Scientist: Which surface of the Stage 0 sporulation protein A homolog does this nanobody cover?

Colleague: A helix near the target's N-terminus, with exposed hydrophobic side chains and charged ones at its far end, plus the neighbouring loops. All structures and binding effects here are computed predictions, not laboratory measurements.

Scientist: The target is: MGELKFVVVDDAVFMRTLIKRMIEENINYHVVGEGANGREAIEQAKRNQPDIMTLDITMPEMDGIMAIKEILEVSPATKIIMVSAMGQQAMVIDAIKMGAKDFIVKPFDKTRVQQAIENVINL

The starting nanobody is: QLQLVESGGGLVQAGGSLRLSCTASGSTDYMGWFRQGPGKEREFVAYILIGSGSTNYADSVKGRFTISRDNAKNTLYLQMNSLKSEDTAVYYCAVYRYPESRLYDVWGKGTRVTVSS

The two are predicted to dock like this:
Amino acid sequence: MGELKFVVVDDAVFMRTLIKRMIEENINYHVVGEGANGREAIEQAKRNQPDIMTLDITMPEMDGIMAIKEILEVSPATKIIMVSAMGQQAMVIDAIKMGAKDFIVKPFDKTRVQQAIENVINL
Amino acid sequence: QLQLVESGGGLVQAGGSLRLSCTASGSTDYMGWFRQGPGKEREFVAYILIGSGSTNYADSVKGRFTISRDNAKNTLYLQMNSLKSEDTAVYYCAVYRYPESRLYDVWGKGTRVTVSS
């Protein structure tokens, strides 16, 4: 019911924009930061302490899985939702073992994004 | 290689209409339009999810613009009605597909729309 802060991390500008809009379909959800790689995800987690981070798996420089541990070290309350492409099931399993709370698979729409958020907000 | 060809821009008087087109050379999962007005940052206009046909619009264009797609031609359209001077911008077609590679979005070179009073 309360307002939630989000960070969206994906190396594609178009996809980050779409995810932000899908999240903000709920007036109580606010995207407070964006990142294009795992290093920026860590910086955004430290800066913004978001309630939820959407984190793409495959990104240049530092992928999302490599960043999970440090994100949770600098922002322990952040719930990470992994964003994956089809065919990345093994990587999703690894991300969950490292502390991510849920995942969504491209292509997705706003209904799937909102459902993933609802799945993690009570953990 | 995925290629985007945009067309349909031009000069139009306020209150008028234009139809922009964008043809993609390969399969896509999301298609959309962005625009960049004079002295402004690029902003979102509309997208369509190819599989479901679900659409989304920026608040500034809701009710005036319609995004649609011709599946047979793999062509994205933006019907722009009731144009205002604030709609003056370069309009970019963008696509996203989930790939085997790290390159997920592709952008066109843009088509210029000028709305005069």
């Amino acid at each position: 019911m309360g307002e939630l802060k989000f960070v969206v991390v994906d190396d594609a500008v178009f996809m980050r924009t779409l995810i932000k809009r899908m999240i903000e379909e709920n007036i109580n959800y606010h995207v407070v930061g964006e990142g294009a790689n795992g290093r920026e995800a860590i910086e955004q987690a430290k800066r913004n302490q978001p309630d939820i981070m959407t984190l793409d798996i495959t990104m240049p420089e530092m992928d999302g899985i490599m960043a999970i541990k440090e994100i949770l070290e600098v922002s322990p309350a952040t719930k990470i939702i992994m964003v994956s492409a089809m065919g990345q099931q093994a990587m999703v399993i690894d991300a969950i073992k490292m502390g991510a709370k849920d995942f969504i698979v491209k292509p997705f729409d706003k209904t799937r994004v909102q459902q993933a958020i609802e799945n993690v907000i009570n953990l | 290689q995925l290629q985007l060809v945009e067309s349909g821009g031009g000069l139009v008087q306020a209150g008028g209409s234009l139809r922009l087109s964008c043809t993609a050379s390969g399969s896509t999962d999301y298609m959309g339009w962005f625009r960049q007005g004079p002295g402004k940052e690029r902003e979102f206009v509309a997208y369509i999810l190819i599989g479901s046909g679900s659409t989304n619009y920026a608040d500034s264009v809701k009710g005036r613009f319609t995004i649609s797609r011709d599946n047979a031609k793999n062509t994205l359209y933006l019907q722009m009605n009731s144009l205002k001077s604030e709609d003056t911008a370069v309009y970019y077609c963008a696509v996203y597909r989930y790939p085997e590679s790290r390159l997920y979005d592709v952008w066109g070179k843009g088509t210029r729309v000028t709305v005069s009073s």

Numbering is sequential along each chain, not by an antibody scheme. Each round edits the baseline, the best design so far. Is Y96F a gain-of-affinity edit? Binder Y96 rests against target A12, F14, M15 and K106, and hydrogen-bonds to that lysine.

Colleague: No, predicted affinity falls, and no reliable pose emerges. Phenylalanine lacks only the hydroxyl, which suggests that the bond to K106 matters.

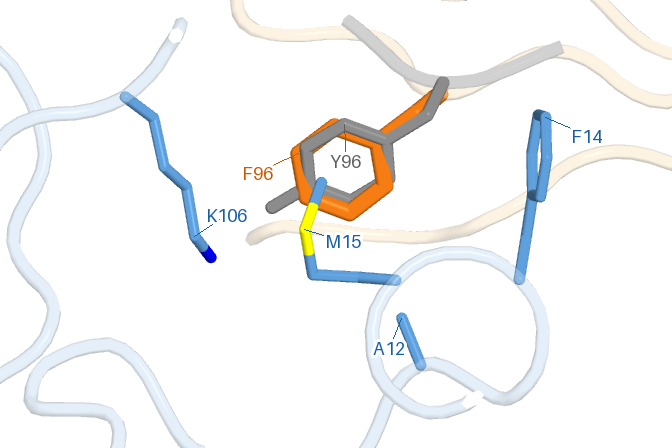
Y96F beside target A12, F14, M15 and K106, with the old side chain gray, the new one orange and target residues blue. In every panel, a dashed line is a polar contact in that particular model; a bond that most other predictions lack is treated as absent in the text.

Scientist: Is Y30M/Y104R stronger, weaker or unchanged? Binder Y30 touches target F14, M15, L18 and P107 and bonds to the F108 backbone, while binder Y104 grazes target A12.

Colleague: Weaker, by prediction, with the binder's placement uncertain. Losing either ring or adding the charge could be responsible.

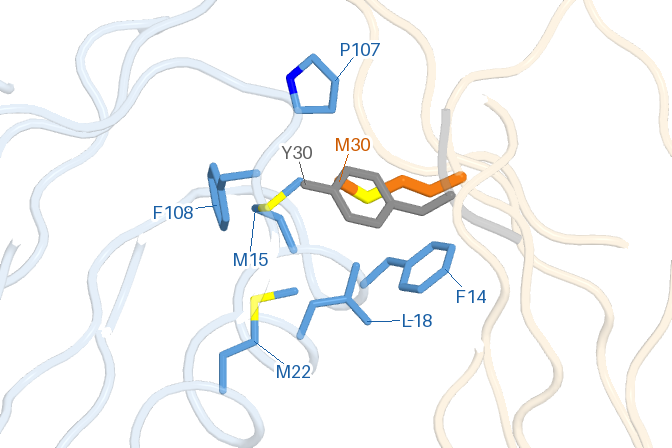
Y30M among target F14, M15, L18, M22, P107 and F108.

Scientist: Does L103Q help or hurt? The leucine has no lasting contact with the target.

Colleague: It helps predicted binding greatly and joins the baseline. Glutamine hydrogen-bonds to target D56, K106 and the T58 backbone, so its amide probably suits this polar patch better than leucine does. Binder D29 also gains packing against target P107, and binder N56 against target R21.

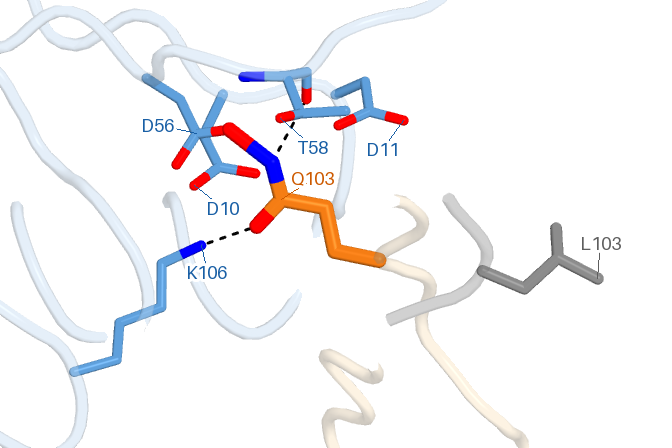
L103Q with target D10, D11, D56, T58 and K106.

Scientist: Does I50V raise affinity? That isoleucine has no consistent target partner either.

Colleague: Yes, modelled affinity improves, and the edit is kept. Valine makes no steady contact, so the contacts don't explain the gain.

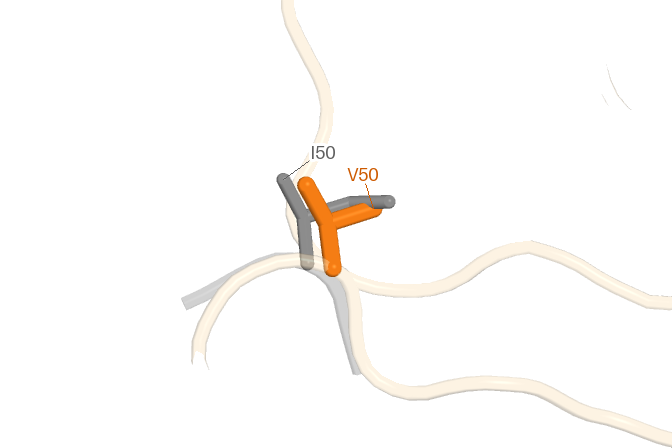
I50V, with no target residue close enough to draw.

Scientist: How would you classify Y30D/Q103H? Binder Y30 retains its contacts, and in this baseline Q103 bonds to target D10, D11, D56, K106 and the T58 backbone.

Colleague: As a stronger predicted binder, so both edits carry forward. D30 touches target F14 and L18, and H103 touches target A85 and K106, without the old hydrogen bonds. Binder L49 gains target L18 and binder Y98 gains target M15, while binder D29 and D105 lose packing on target P107 and V13, respectively. The interface may settle into a better fit, but neither edit can take sole credit.

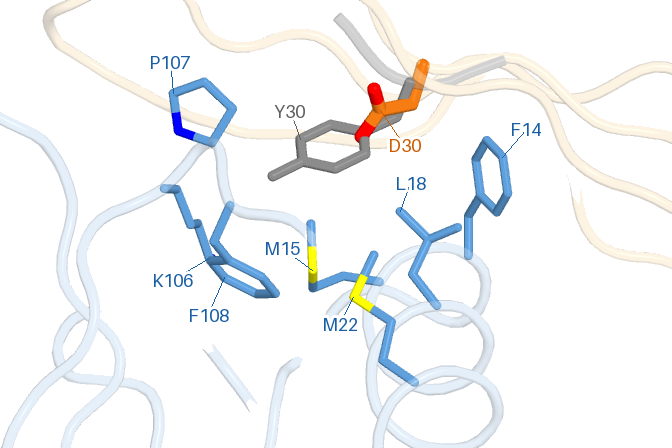
Y30D near target F14, M15, L18, M22, K106, P107 and F108.

Scientist: Is N56F/D105Y helpful or harmful? Binder N56 hydrogen-bonds to target R21 and E25. Binder D105 lies against target A12 and F14 and bonds to the backbone of V13 and F14.

Colleague: Very harmful to predicted binding, and the complex has no dependable pose. Large rings may fit these polar sites poorly, though either edit could dominate.

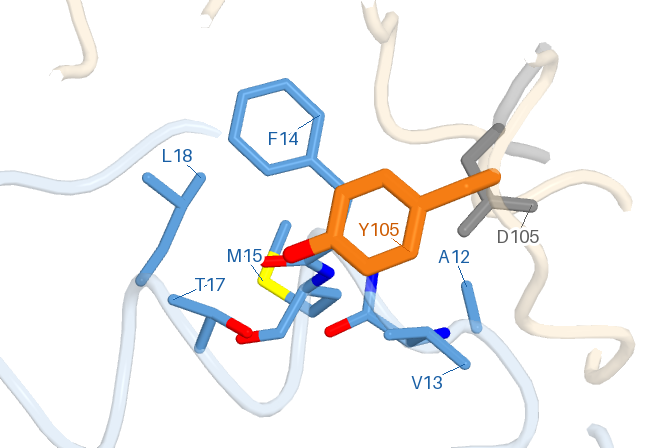
D105Y laid onto the earlier pose, near target A12, V13, F14, M15, T17 and L18.

Scientist: Does D105S, shortening that same backbone-binding aspartate, improve affinity?

Colleague: No, computed affinity is about the same, so aspartate stays. Serine only brushes target A12. Aspartate's bonds apparently bring little net benefit, perhaps because burying its charge has a cost.

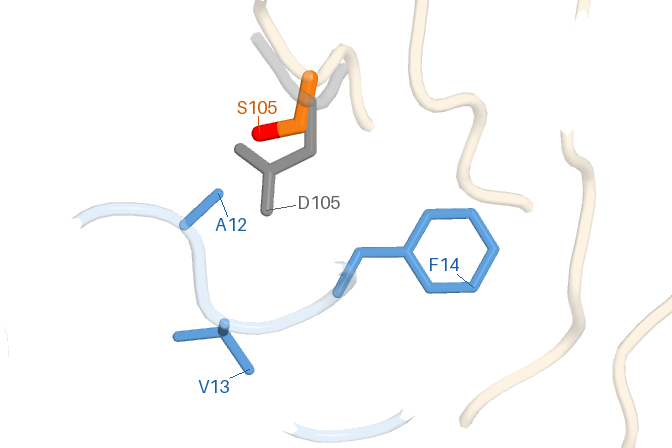
D105S beside target A12, V13 and F14.

Scientist: Stronger, weaker or no change for N56W/D105L? It replaces the binder's partners for target R21 and E25 and for the V13 and F14 backbone.

Colleague: Much weaker in the prediction, with no trustworthy placement. Since serine is tolerated at 105, suspicion falls on replacing N56, although leucine could do harm that serine doesn't.

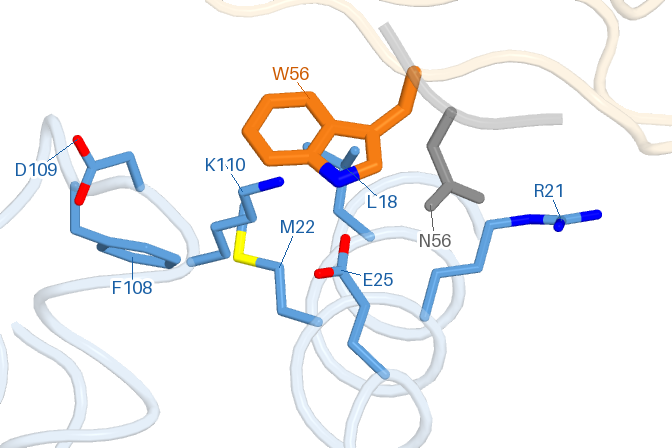
N56W amid target L18, R21, M22, E25, F108, D109 and K110.

Scientist: Does G32F/A94E help or hurt? Binder G32 just reaches target F14, and binder A94 sits against it.

Colleague: It badly hurts modelled binding and leaves the pose unresolved. Added bulk probably crowds F14, and a charge beside that ring may also be costly. The two effects aren't separated.

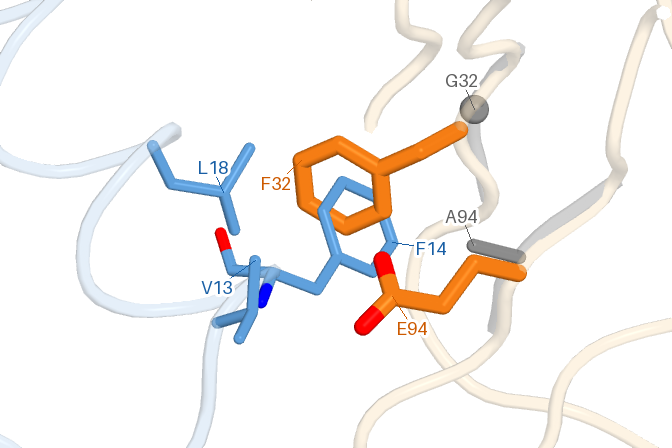
G32F/A94E laid onto the earlier pose, with target V13, F14 and L18.

Scientist: Is Y47W/V95F a gain in affinity? Binder Y47 meets target F14, L18 and R21, while binder V95 skims F14.

Colleague: No, predicted affinity drops sharply. W47 touches target L18 and M22, giving up F14 and R21, and F95 remains marginal. Binder D30 and L49 lose target L18, and L49 also loses M22. One or both larger rings may disturb the fit along the helix.

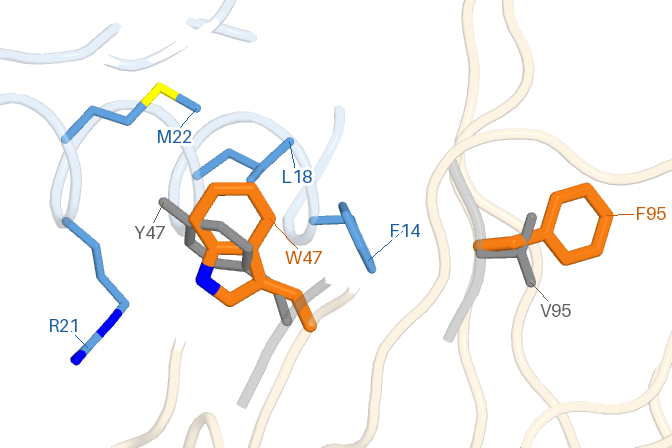
Y47W/V95F with target F14, L18, R21 and M22.

Scientist: Which bin takes Y98D: stronger, weaker or unchanged? The tyrosine lies against target M15, K106 and P107.

Colleague: Far weaker, as computed. Aspartate touches only target A85, while binder L49 loses target L18 and binder A94 loses target F14. The ring's broad packing seems more valuable than a negative charge near the lysine.

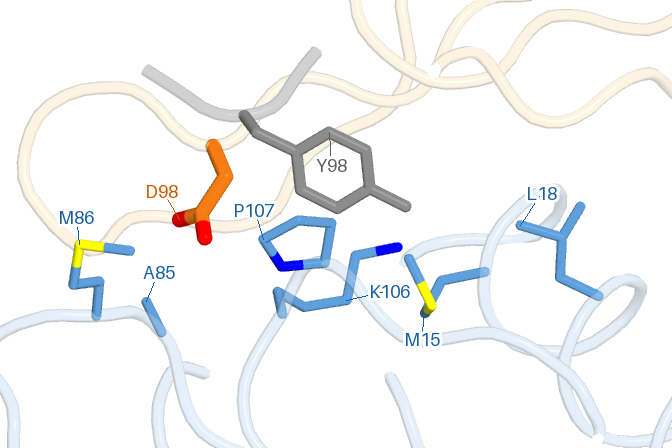
Y98D among target M15, L18, A85, M86, K106 and P107.

Scientist: Does H103G help or hurt, removing the ring that meets target A85 and K106?

Colleague: Neither, in the prediction, and histidine stays. Glycine holds no regular contact, but the binder's S101 backbone bonds to target Q88, and binder R102 forms a salt bridge with target D11 and touches T58. These neighbours may compensate.

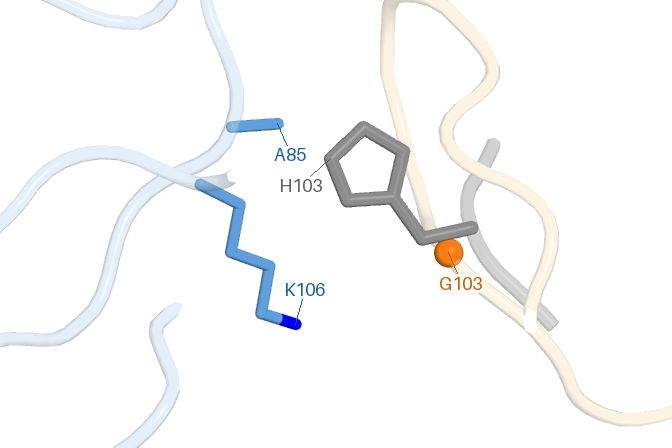
H103G beside target A85 and K106.

Scientist: Does V95P increase affinity? The valine has only a glancing contact with target F14.

Colleague: No, expected affinity falls steeply, and no convincing pose remains. Proline removes a backbone hydrogen-bond donor and may distort the strand carrying binder A94 and Y96.

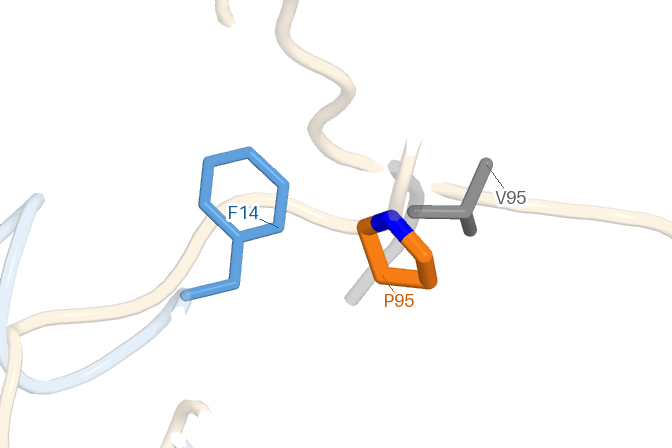
V95P laid onto the earlier pose, with target F14.

Scientist: Where does H103Y fall, putting a larger ring in place of the one against target A85 and K106?

Colleague: Among the weaker predicted binders. Tyrosine finds no stable partner, and binder D30 loses target F14. Since glycine is tolerated, poor accommodation of the ring is a likelier cause than losing histidine's contacts.

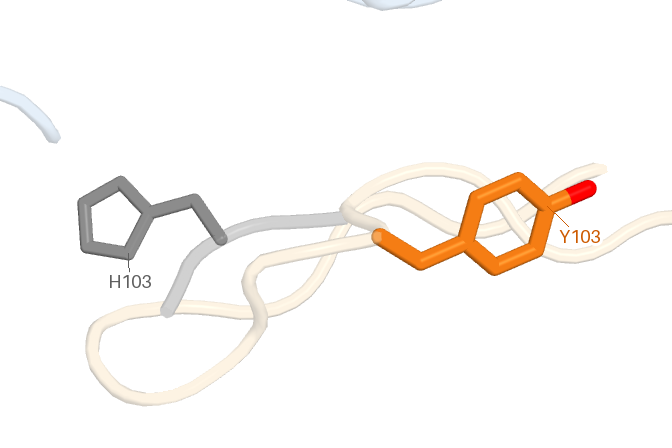
H103Y with the old binder laid onto the new pose, and no target residue close enough to draw.

Scientist: Does D105E help or hurt? The aspartate still touches target A12 and F14 and bonds to the V13 and F14 backbone.

Colleague: It helps predicted binding and enters the baseline. Glutamate keeps those bonds and lies against target A12 and V13. Its extra length may let the carboxylate reach the start of the helix, where backbone amides favor negative charge, with less strain.

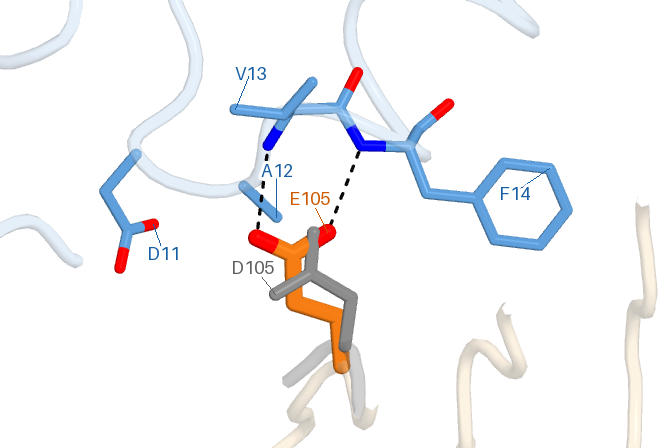
D105E with target D11, A12, V13 and F14.

Scientist: Is there an affinity gain from A94F, enlarging the alanine against target F14?

Colleague: No, a large loss is predicted. F94 still touches F14, but binder F34 trades that contact for target V13. Binder D30 loses target L18, and binder Y47 loses target R21. The extra ring probably pushes the helix out of position.

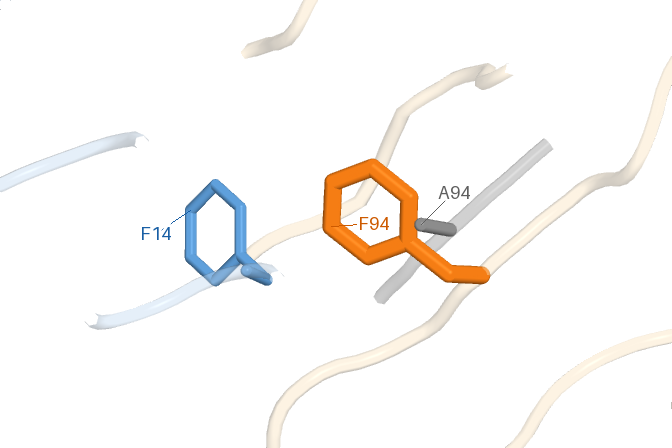
A94F beside target F14.

Scientist: Stronger, weaker or unchanged for V95I, at the valine that grazes target F14?

Colleague: Essentially unchanged in the model, so valine stays. Isoleucine's contact is just as faint, and its similar branching probably suits the strand equally well.

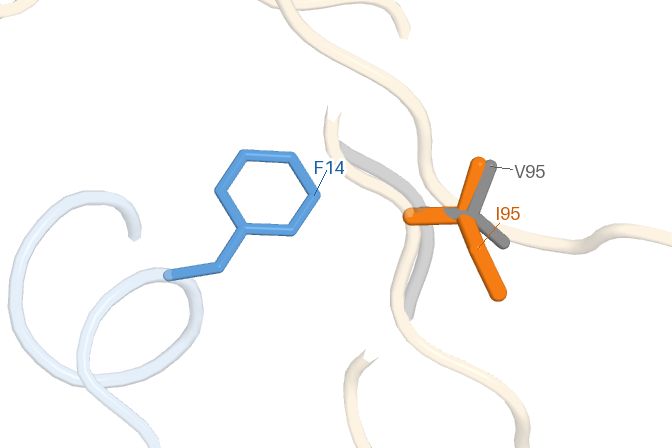
V95I near target F14.

Scientist: Does Y96W help or hurt? The tyrosine now sits against target A12, F14 and M15 and hydrogen-bonds to K106.

Colleague: It hurts predicted binding severely. Tryptophan keeps the packing partners but loses the K106 bond, and a new contact between binder E105 and target F14 doesn't make up the loss. Together with Y96F, this points to the hydroxyl, though bulk may contribute.

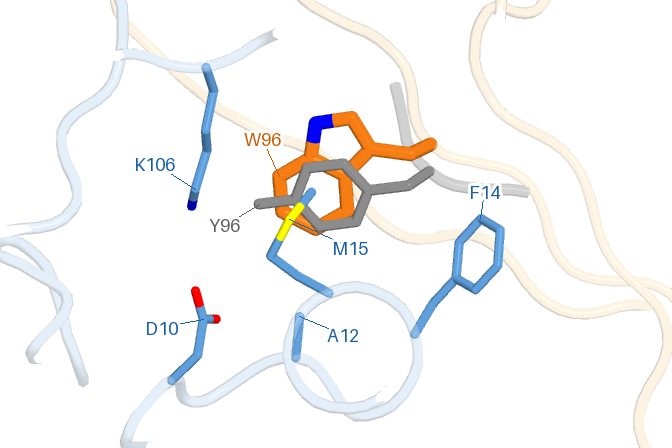
Y96W among target D10, A12, F14, M15 and K106.

Scientist: Which design ranks best overall?

Colleague: The one carrying Y30D/I50V/L103H/D105E, predicted to bind far better than the start, with a confidently modelled interface. Its sequence is: QLQLVESGGGLVQAGGSLRLSCTASGSTDDMGWFRQGPGKEREFVAYILVGSGSTNYADSVKGRFTISRDNAKNTLYLQMNSLKSEDTAVYYCAVYRYPESRHYEVWGKGTRVTVSS

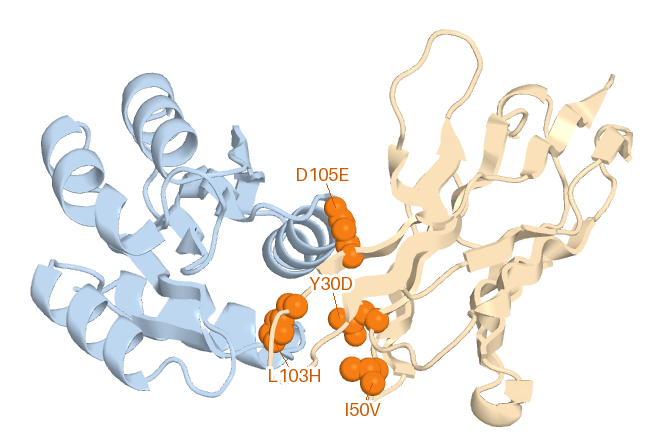
The whole final complex, with the target pale blue, the binder pale orange and side chains that differ from the start as orange spheres.

Scientist: What does this target want from a binder?

Colleague: The predictions favor a close but uncrowded fit around target F14 and L18, supplied by binder D30, F34, Y47, L49 and a small A94. They favor tyrosine at binder 96, with its hydroxyl reaching target K106, and at 98, with its ring across target M15, K106 and P107.

Polar side chains hold the two ends of the helix. At binder 105, glutamate is preferred to aspartate or serine for meeting the target backbone. Binder N56 pairs with target R21 and E25, though no single edit establishes its value. At binder 103, glutamine outranks leucine, and histidine and glycine fare alike. Valine is favored over isoleucine at 50, and either serves at 95.

For predicted affinity, avoid bulk at binder 94, proline at 95, other aromatic rings at 96, aspartate at 98, tyrosine at 103, and large hydrophobic side chains at 56 and 105 together.